Interviewer: The target is a SET domain-containing protein from the Parcubacteria group: MKTDIPSKLNKKNEHRVRVGRSSAGLGLFATDFFQKGEHIVEYVGKRLTNKEVDKIVENRYLLQINEKYTIDGSTRANIARYANHSCKPNAETDTFRGRAYIIAKKTIRPGDEITWNYGKAYFDDFIKDGGCKCSECASVGVA

The starting design is a 65-residue minibinder: MEVRYLRLMFARGGFIDVRIEISDDGSRFRVSQAFQPASPAAAPRLRRAAREFYRRVVARVRRSQ

The two are predicted to dock like this:
Amino acid sequence: MKTDIPSKLNKKNEHRVRVGRSSAGLGLFATDFFQKGEHIVEYVGKRLTNKEVDKIVENRYLLQINEKYTIDGSTRANIARYANHSCKPNAETDTFRGRAYIIAKKTIRPGDEITWNYGKAYFDDFIKDGGCKCSECASVGVA
Amino acid sequence: MEVRYLRLMFARGGFIDVRIEISDDGSRFRVSQAFQPASPAAAPRLRRAAREFYRRVVARVRRSQ
């Protein structure tokens, strides 16, 4: 049985999450229980085409949801932008009808940091100071 | 020297980071890139996407000189 996703998910869940300090700066934290499969927050923002993305030279919150559209999540309304990477995440992204959501991958308890897997950084010689900052990984340039 | 940062994340996992350095007079620039696939199996596709994204960023910065 498929349950409809609330149209105002972030307002419904606004008291179930908070932004707080993590080991790598700010992070998104649960203040309530989330069950496996539960929608936590929507990654909200203006939906951009590839041409619009190609005009951007500074933005750390672009989320490509398919080959046609990218969400610019840089606005303050997008609390999901604070969800950090982990190699052992408790959440994941899901896309549905042109929108993107962070959903619980397993039970999340109050106080847990909500994280998802961006992947492990591999660099060639282009960037020396970026990469994964979670407690599980260290980033180095890799060809 | 002006430095700008871009990050493009993918809903299926992975991201591309780009660092753009522009000299004070705007005559020279350097674009550096790293990417992070969601898994080793995803790395070849993300590497291709990262190279294409890099080319577009370089073209954009060059036109803005």

Where do they meet?

Designer: The binder's first strand runs along target residues 56 to 64, making backbone hydrogen bonds with N59, L62 and Q64. Its other strands reach the target's Y118, F126 and I127, and its helix meets the target's D54 and K55. Nothing here is measured in a lab: every structure and outcome is a computed prediction.

Interviewer: The first trial changes the binder's M to Y at position 9, G to D at 14 and R to M at 60. What happens?

Designer: The variant is predicted to bind more weakly. In the starting design, binder M9 nestles against the target's Y61, L63, W116 and Y118, G14 grazes N117 and Y118, and binder R60 hydrogen-bonds to the backbone of target D54. The variant has no reliable placement, so its contacts are unknown, and any of the substitutions could be responsible.

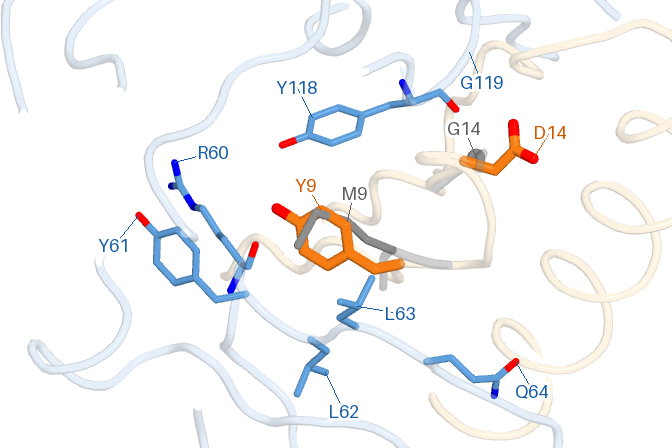
M to Y at 9 and G to D at 14, overlaid on the earlier pose near target Y61, L63 and Y118, with old side chains gray, new ones orange and target residues blue. The close-ups each come from a single predicted structure, whose polar contacts are dashed; the text goes by what most predictions agree on, which may be fewer bonds.

Interviewer: What about M to Q at position 9 with D to T at 17?

Designer: That pair is predicted to be harmful, and the docking becomes uncertain. Binder D17 has no steady target contact to lose. Glutamine puts a polar amide where methionine meets largely hydrophobic neighbors, a plausible cost that this pair cannot isolate.

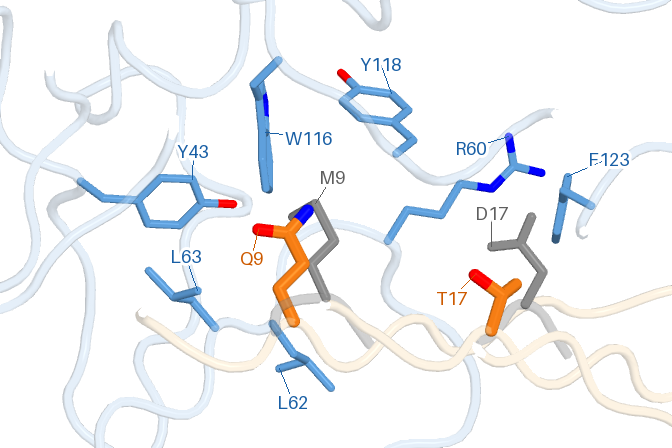
M to Q at 9 and D to T at 17, with target L63, W116, Y118 and F123.

Interviewer: And F to Q at position 15 alone?

Designer: Weaker binding is predicted. Binder F15, on the second strand, rests against target Y118. Glutamine may replace that ring contact poorly, though no dependable pose shows what it does instead.

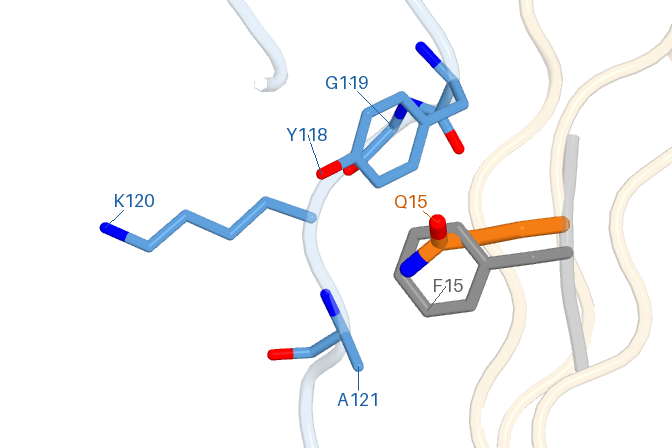
F to Q at 15, beside target Y118, G119 and K120.

Interviewer: How does L to F at position 6 fare?

Designer: It is predicted to be harmful. Binder L6, on the first strand, fits against the target loop from I56 to N59. Phenylalanine is also hydrophobic, so I suspect its larger, rigid ring is the difficulty, but its placement is unresolved.

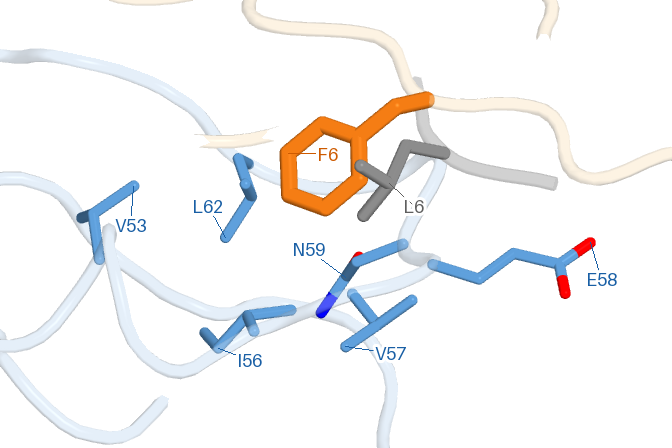
L to F at 6, near target I56, V57, E58 and N59.

Interviewer: Next is M to Y at position 9 with P to E at 37.

Designer: This variant is expected to bind more weakly, with no clear pose. Binder P37, on the third strand, makes no steady target contact. Tyrosine may be too bulky for the space flexible M9 occupies, although losing proline could also affect the binder's fold.

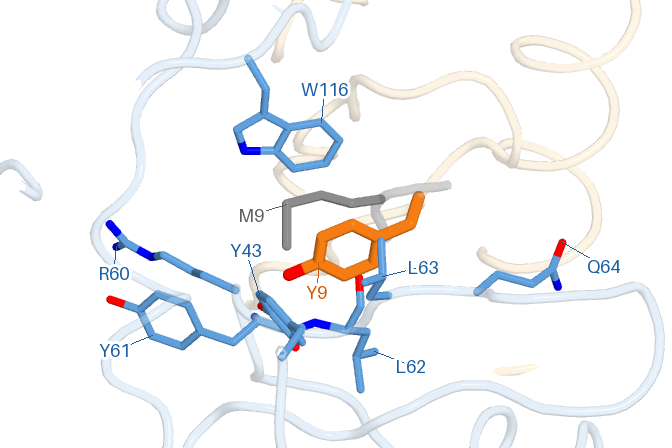
M to Y at 9, overlaid on the earlier pose among target Y61, L63 and W116.

Interviewer: What comes of F to Y at position 10, I to G at 20 and F to V at 35?

Designer: Together they are predicted to be harmful. Binder F10 lies against target Q64 and I20 against target V57, while F35 has no steady partner on the target. Glycine removes a hydrophobic side chain and tends to destabilize strands, but with the complex unresolved I cannot assign blame.

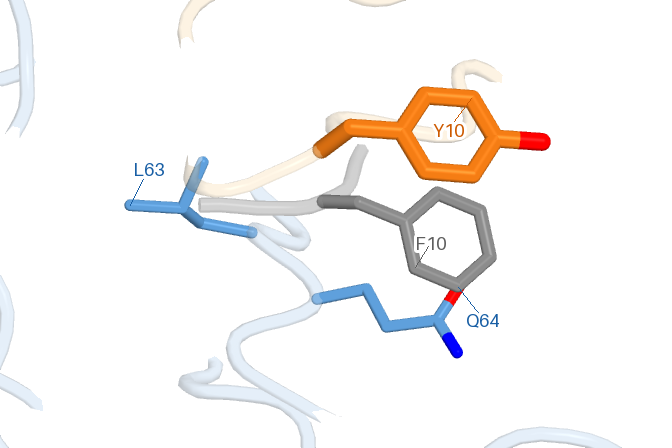
F to Y at 10, beside target L63 and Q64.

Interviewer: What does G to I at position 14 do?

Designer: The prediction is weaker binding and an uncertain pose. Binder G14 only brushes target N117 and Y118, so its contacts explain little. Near the start of the second strand, the backbone may need a shape that glycine adopts easily.

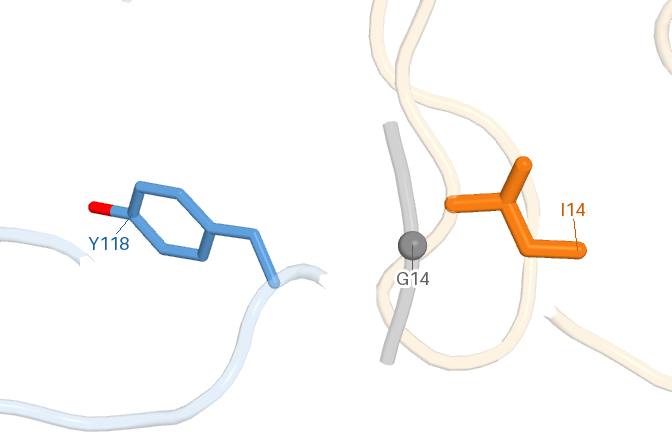
G to I at 14, overlaid on the earlier pose near target Y118.

Interviewer: And R to Q at position 7?

Designer: That is predicted to be harmful. Binder R7 pairs its backbone with target N59 and leans on target R60. Glutamine could make the same backbone bond, so arginine's length or charge probably matters, though no trustworthy pose confirms it.

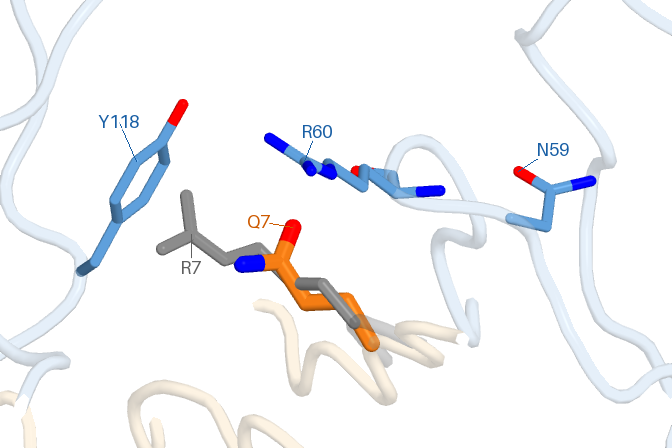
R to Q at 7, overlaid on the earlier pose near target N59, R60 and Y118.

Interviewer: Suppose L goes to R at position 6 and F to W at 53.

Designer: The pair is predicted to bind more weakly, and cannot be placed reliably. Arginine brings a charge to where leucine meets the target's I56 and V57. Tryptophan enlarges a helix residue that only skims target V53. Either could fit badly.

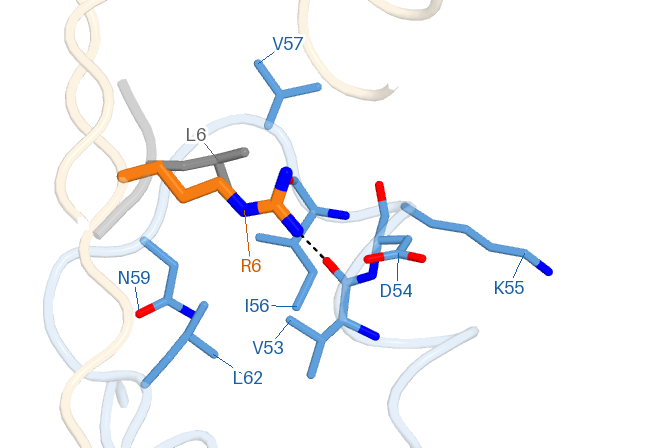
L to R at 6, near target I56, V57 and N59.

Interviewer: How about S to T at position 32 with R to G at 45?

Designer: This variant is predicted to bind more tightly. On the third strand, S32 rests on target F126, whereas T32 hardly reaches it, and helix position 45 has no steady contact before or after. The pose shifts, however, bringing binder L8 against target Q64 and binder F53 against target V53. The gain may come from that reseating, with neither substitution separately credited. Both carry forward into the best design so far.

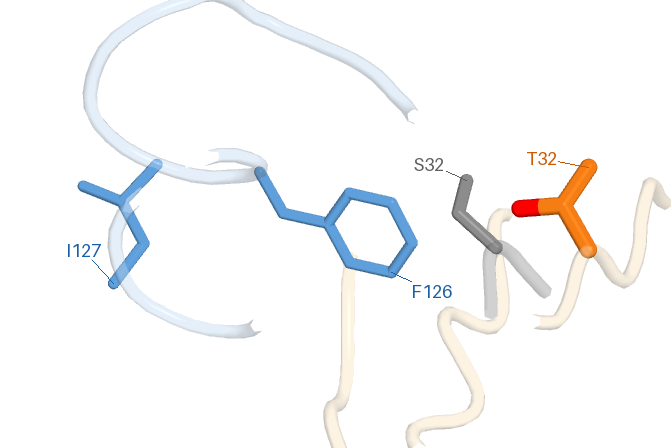
S to T at 32, beside target F126 and I127.

Interviewer: From there, what about Y to W at position 5, A to L at 34 and R to Y at 56?

Designer: Much weaker binding is predicted, with no dependable pose. In the best design so far, binder Y5 lies against target F123 and F126, A34 touches target Y122, and R56 forms a salt bridge with target D54. The larger side chains at 5 and 34 may crowd those rings, and tyrosine at 56 cannot supply the positive charge.

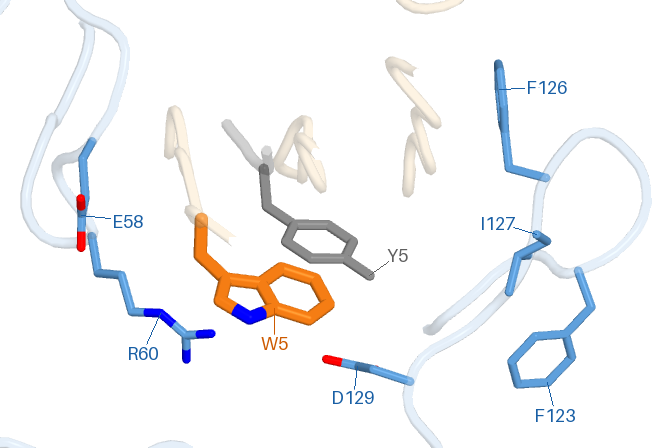
Y to W at 5, near target R60, F123, F126 and I127.

Interviewer: And T to Y at position 32?

Designer: It is predicted to be harmful. Binder T32 just grazes target F126, and the tyrosine variant has no settled placement. Since serine and threonine both allow a pose, I infer that this spot suits a small side chain.

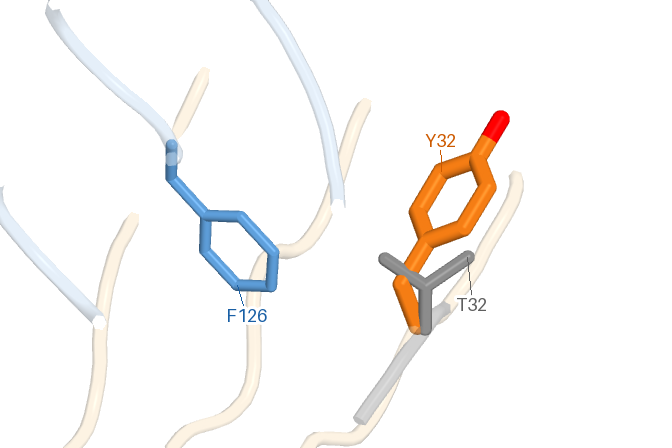
T to Y at 32, overlaid on the earlier pose beside target F126.

Interviewer: Next come L to Y at position 6 and M to Q at 9.

Designer: These are predicted to bind far more weakly, leaving the docking unclear. Binder L6 loses its compact shape beside target I56 and V57, and M9 turns polar beside target Y61, W116 and Y118. The result fits the earlier trials at both positions without separating their effects.

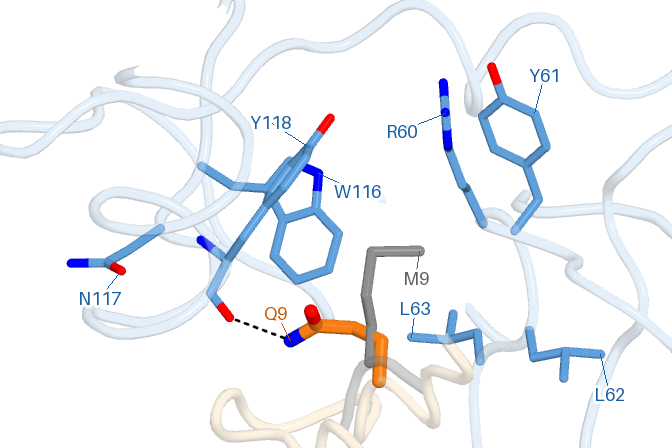
M to Q at 9, among target Y61, W116 and Y118.

Interviewer: What about R to W at position 12 and R to M at 56?

Designer: The pair is predicted to be very harmful. Binder R12, in a loop, makes only glancing contact with target T93, while R56 holds the salt bridge to target D54. Both trials that remove that bridge fare badly, but each includes other substitutions and lacks a reliable pose.

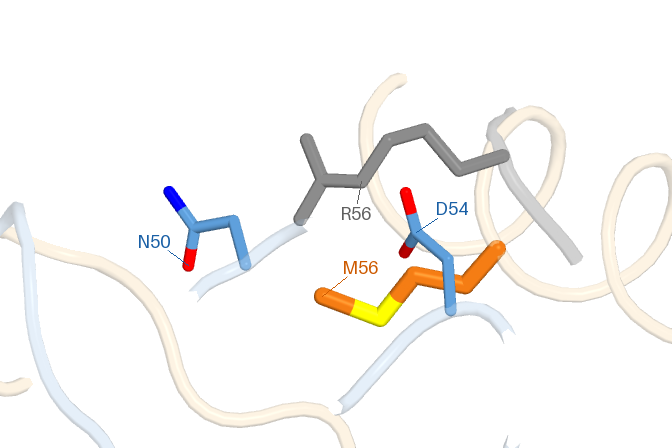
R to M at 56, overlaid on the earlier pose near target N50 and D54.

Interviewer: Take E to T at position 2, F to T at 15 and Q to E at 36.

Designer: Far tighter binding is predicted, and all three carry forward. Binder F15 lies across target Y118, G119, K120 and Y122, whereas T15 hydrogen-bonds to the backbone of Y118. Binder Q36 only brushes target K120, but E36 settles against G119 and Y122. Position 2 has no steady contact either way.

Elsewhere, binder I20 and R60 gain contact with target V57, while the L8 contact with target Q64 and the F53 contact with target V53 disappear. Glutamine at 15 is predicted to be harmful, so polarity alone seems insufficient. Threonine's short, strand-friendly shape may position its hydrogen bond well, but the credit belongs to the group.

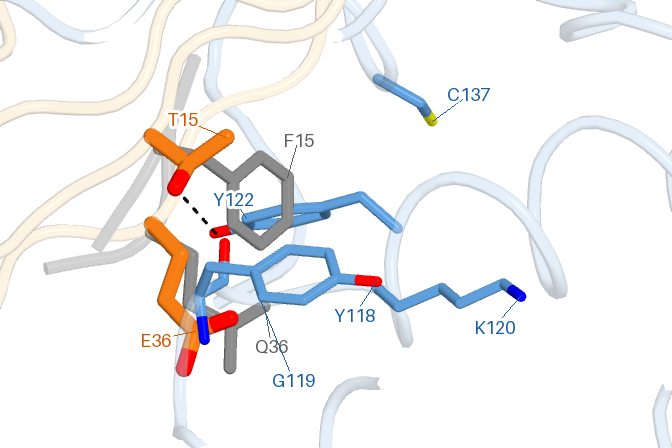
F to T at 15 and Q to E at 36, with target Y118, G119, K120 and Y122.

Interviewer: What does A to L at position 49 do?

Designer: It is predicted to bind more weakly than the best design so far. Neither side chain at this helix position steadily touches the target, and binder M9 even gains contact with target L63. The contacts do not explain the loss.

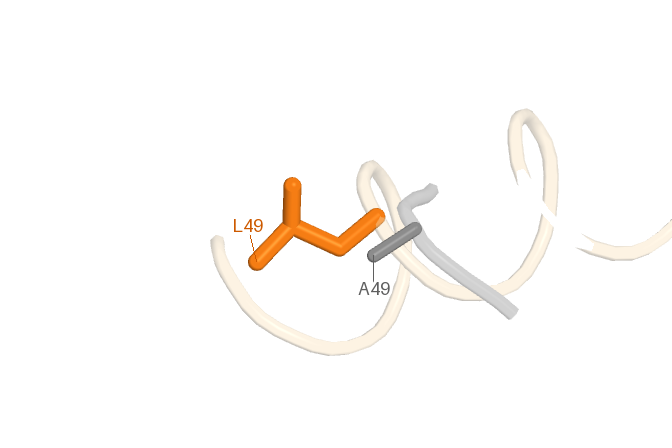
A to L at 49, with no target residue close enough to be drawn.

Interviewer: And D to N at position 17?

Designer: That is predicted to be helpful, and it is kept. Both side chains rest on target F123, and a neutral amide probably suits that ring better than a negative charge. Binder R7 gains a hydrogen bond to the backbone of target R60, and M9 gains contact with target L63. Binder A11 gives up hydrogen bonds to target Q64 and T93 and lies against D94 instead.

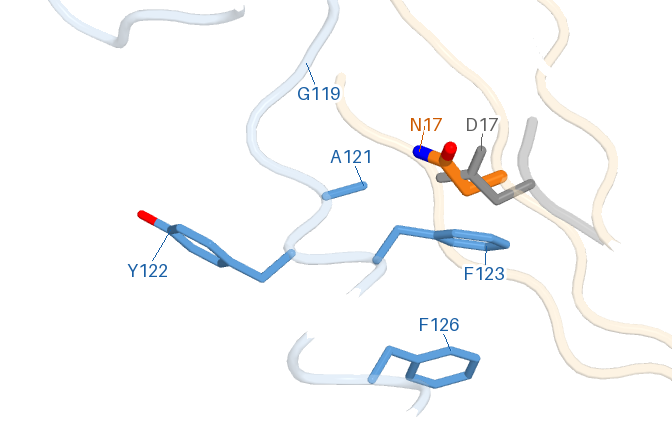
D to N at 17, near target Y122, F123 and F126.

Interviewer: Which design is best overall?

Designer: The one from that last trial, predicted to bind far more tightly than the start, with a confidently modelled interface. It carries T2, T15, N17, T32, E36 and G45.

Its sequence is: MTVRYLRLMFARGGTINVRIEISDDGSRFRVTQAFEPASPAAAPGLRRAAREFYRRVVARVRRSQ

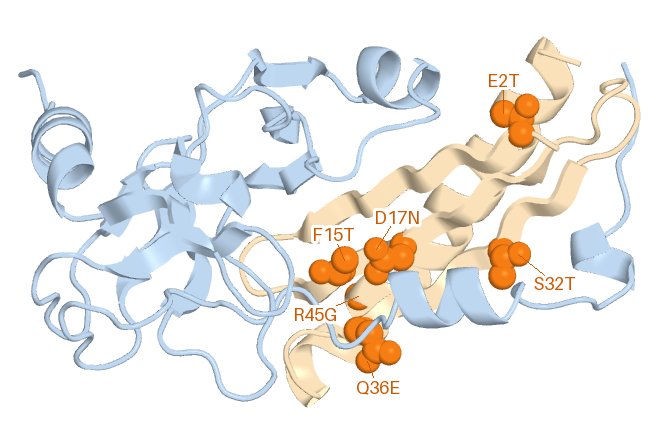
The final complex, with the target pale blue, the binder pale orange and side chains that differ from the start as orange spheres.

Interviewer: So what does this target want from a binder?

Designer: The predictions favor a strand that pairs with the target's N59, L62 and Q64. Along it, they favor leucine at 6 against target I56 and V57, arginine at 7 against target R60, and flexible, hydrophobic methionine at 9 against target Y61, L63, W116 and Y118. Binder Y5 meets target F123 and I127. Arginines at 12, 56 and 60 face acidic patches, the first at target E92 and D94 and the others at D54.

Around target residues 118 to 126, they favor neutral asparagine at 17, a small residue at 32, and T15 with E36, a pairing seen only alongside T2. They disfavor added bulk at 6, 14, 32 and 49, and glutamine at 7 or 15. Replacing M9 or R56 also looks risky, though that evidence comes only from combined substitutions.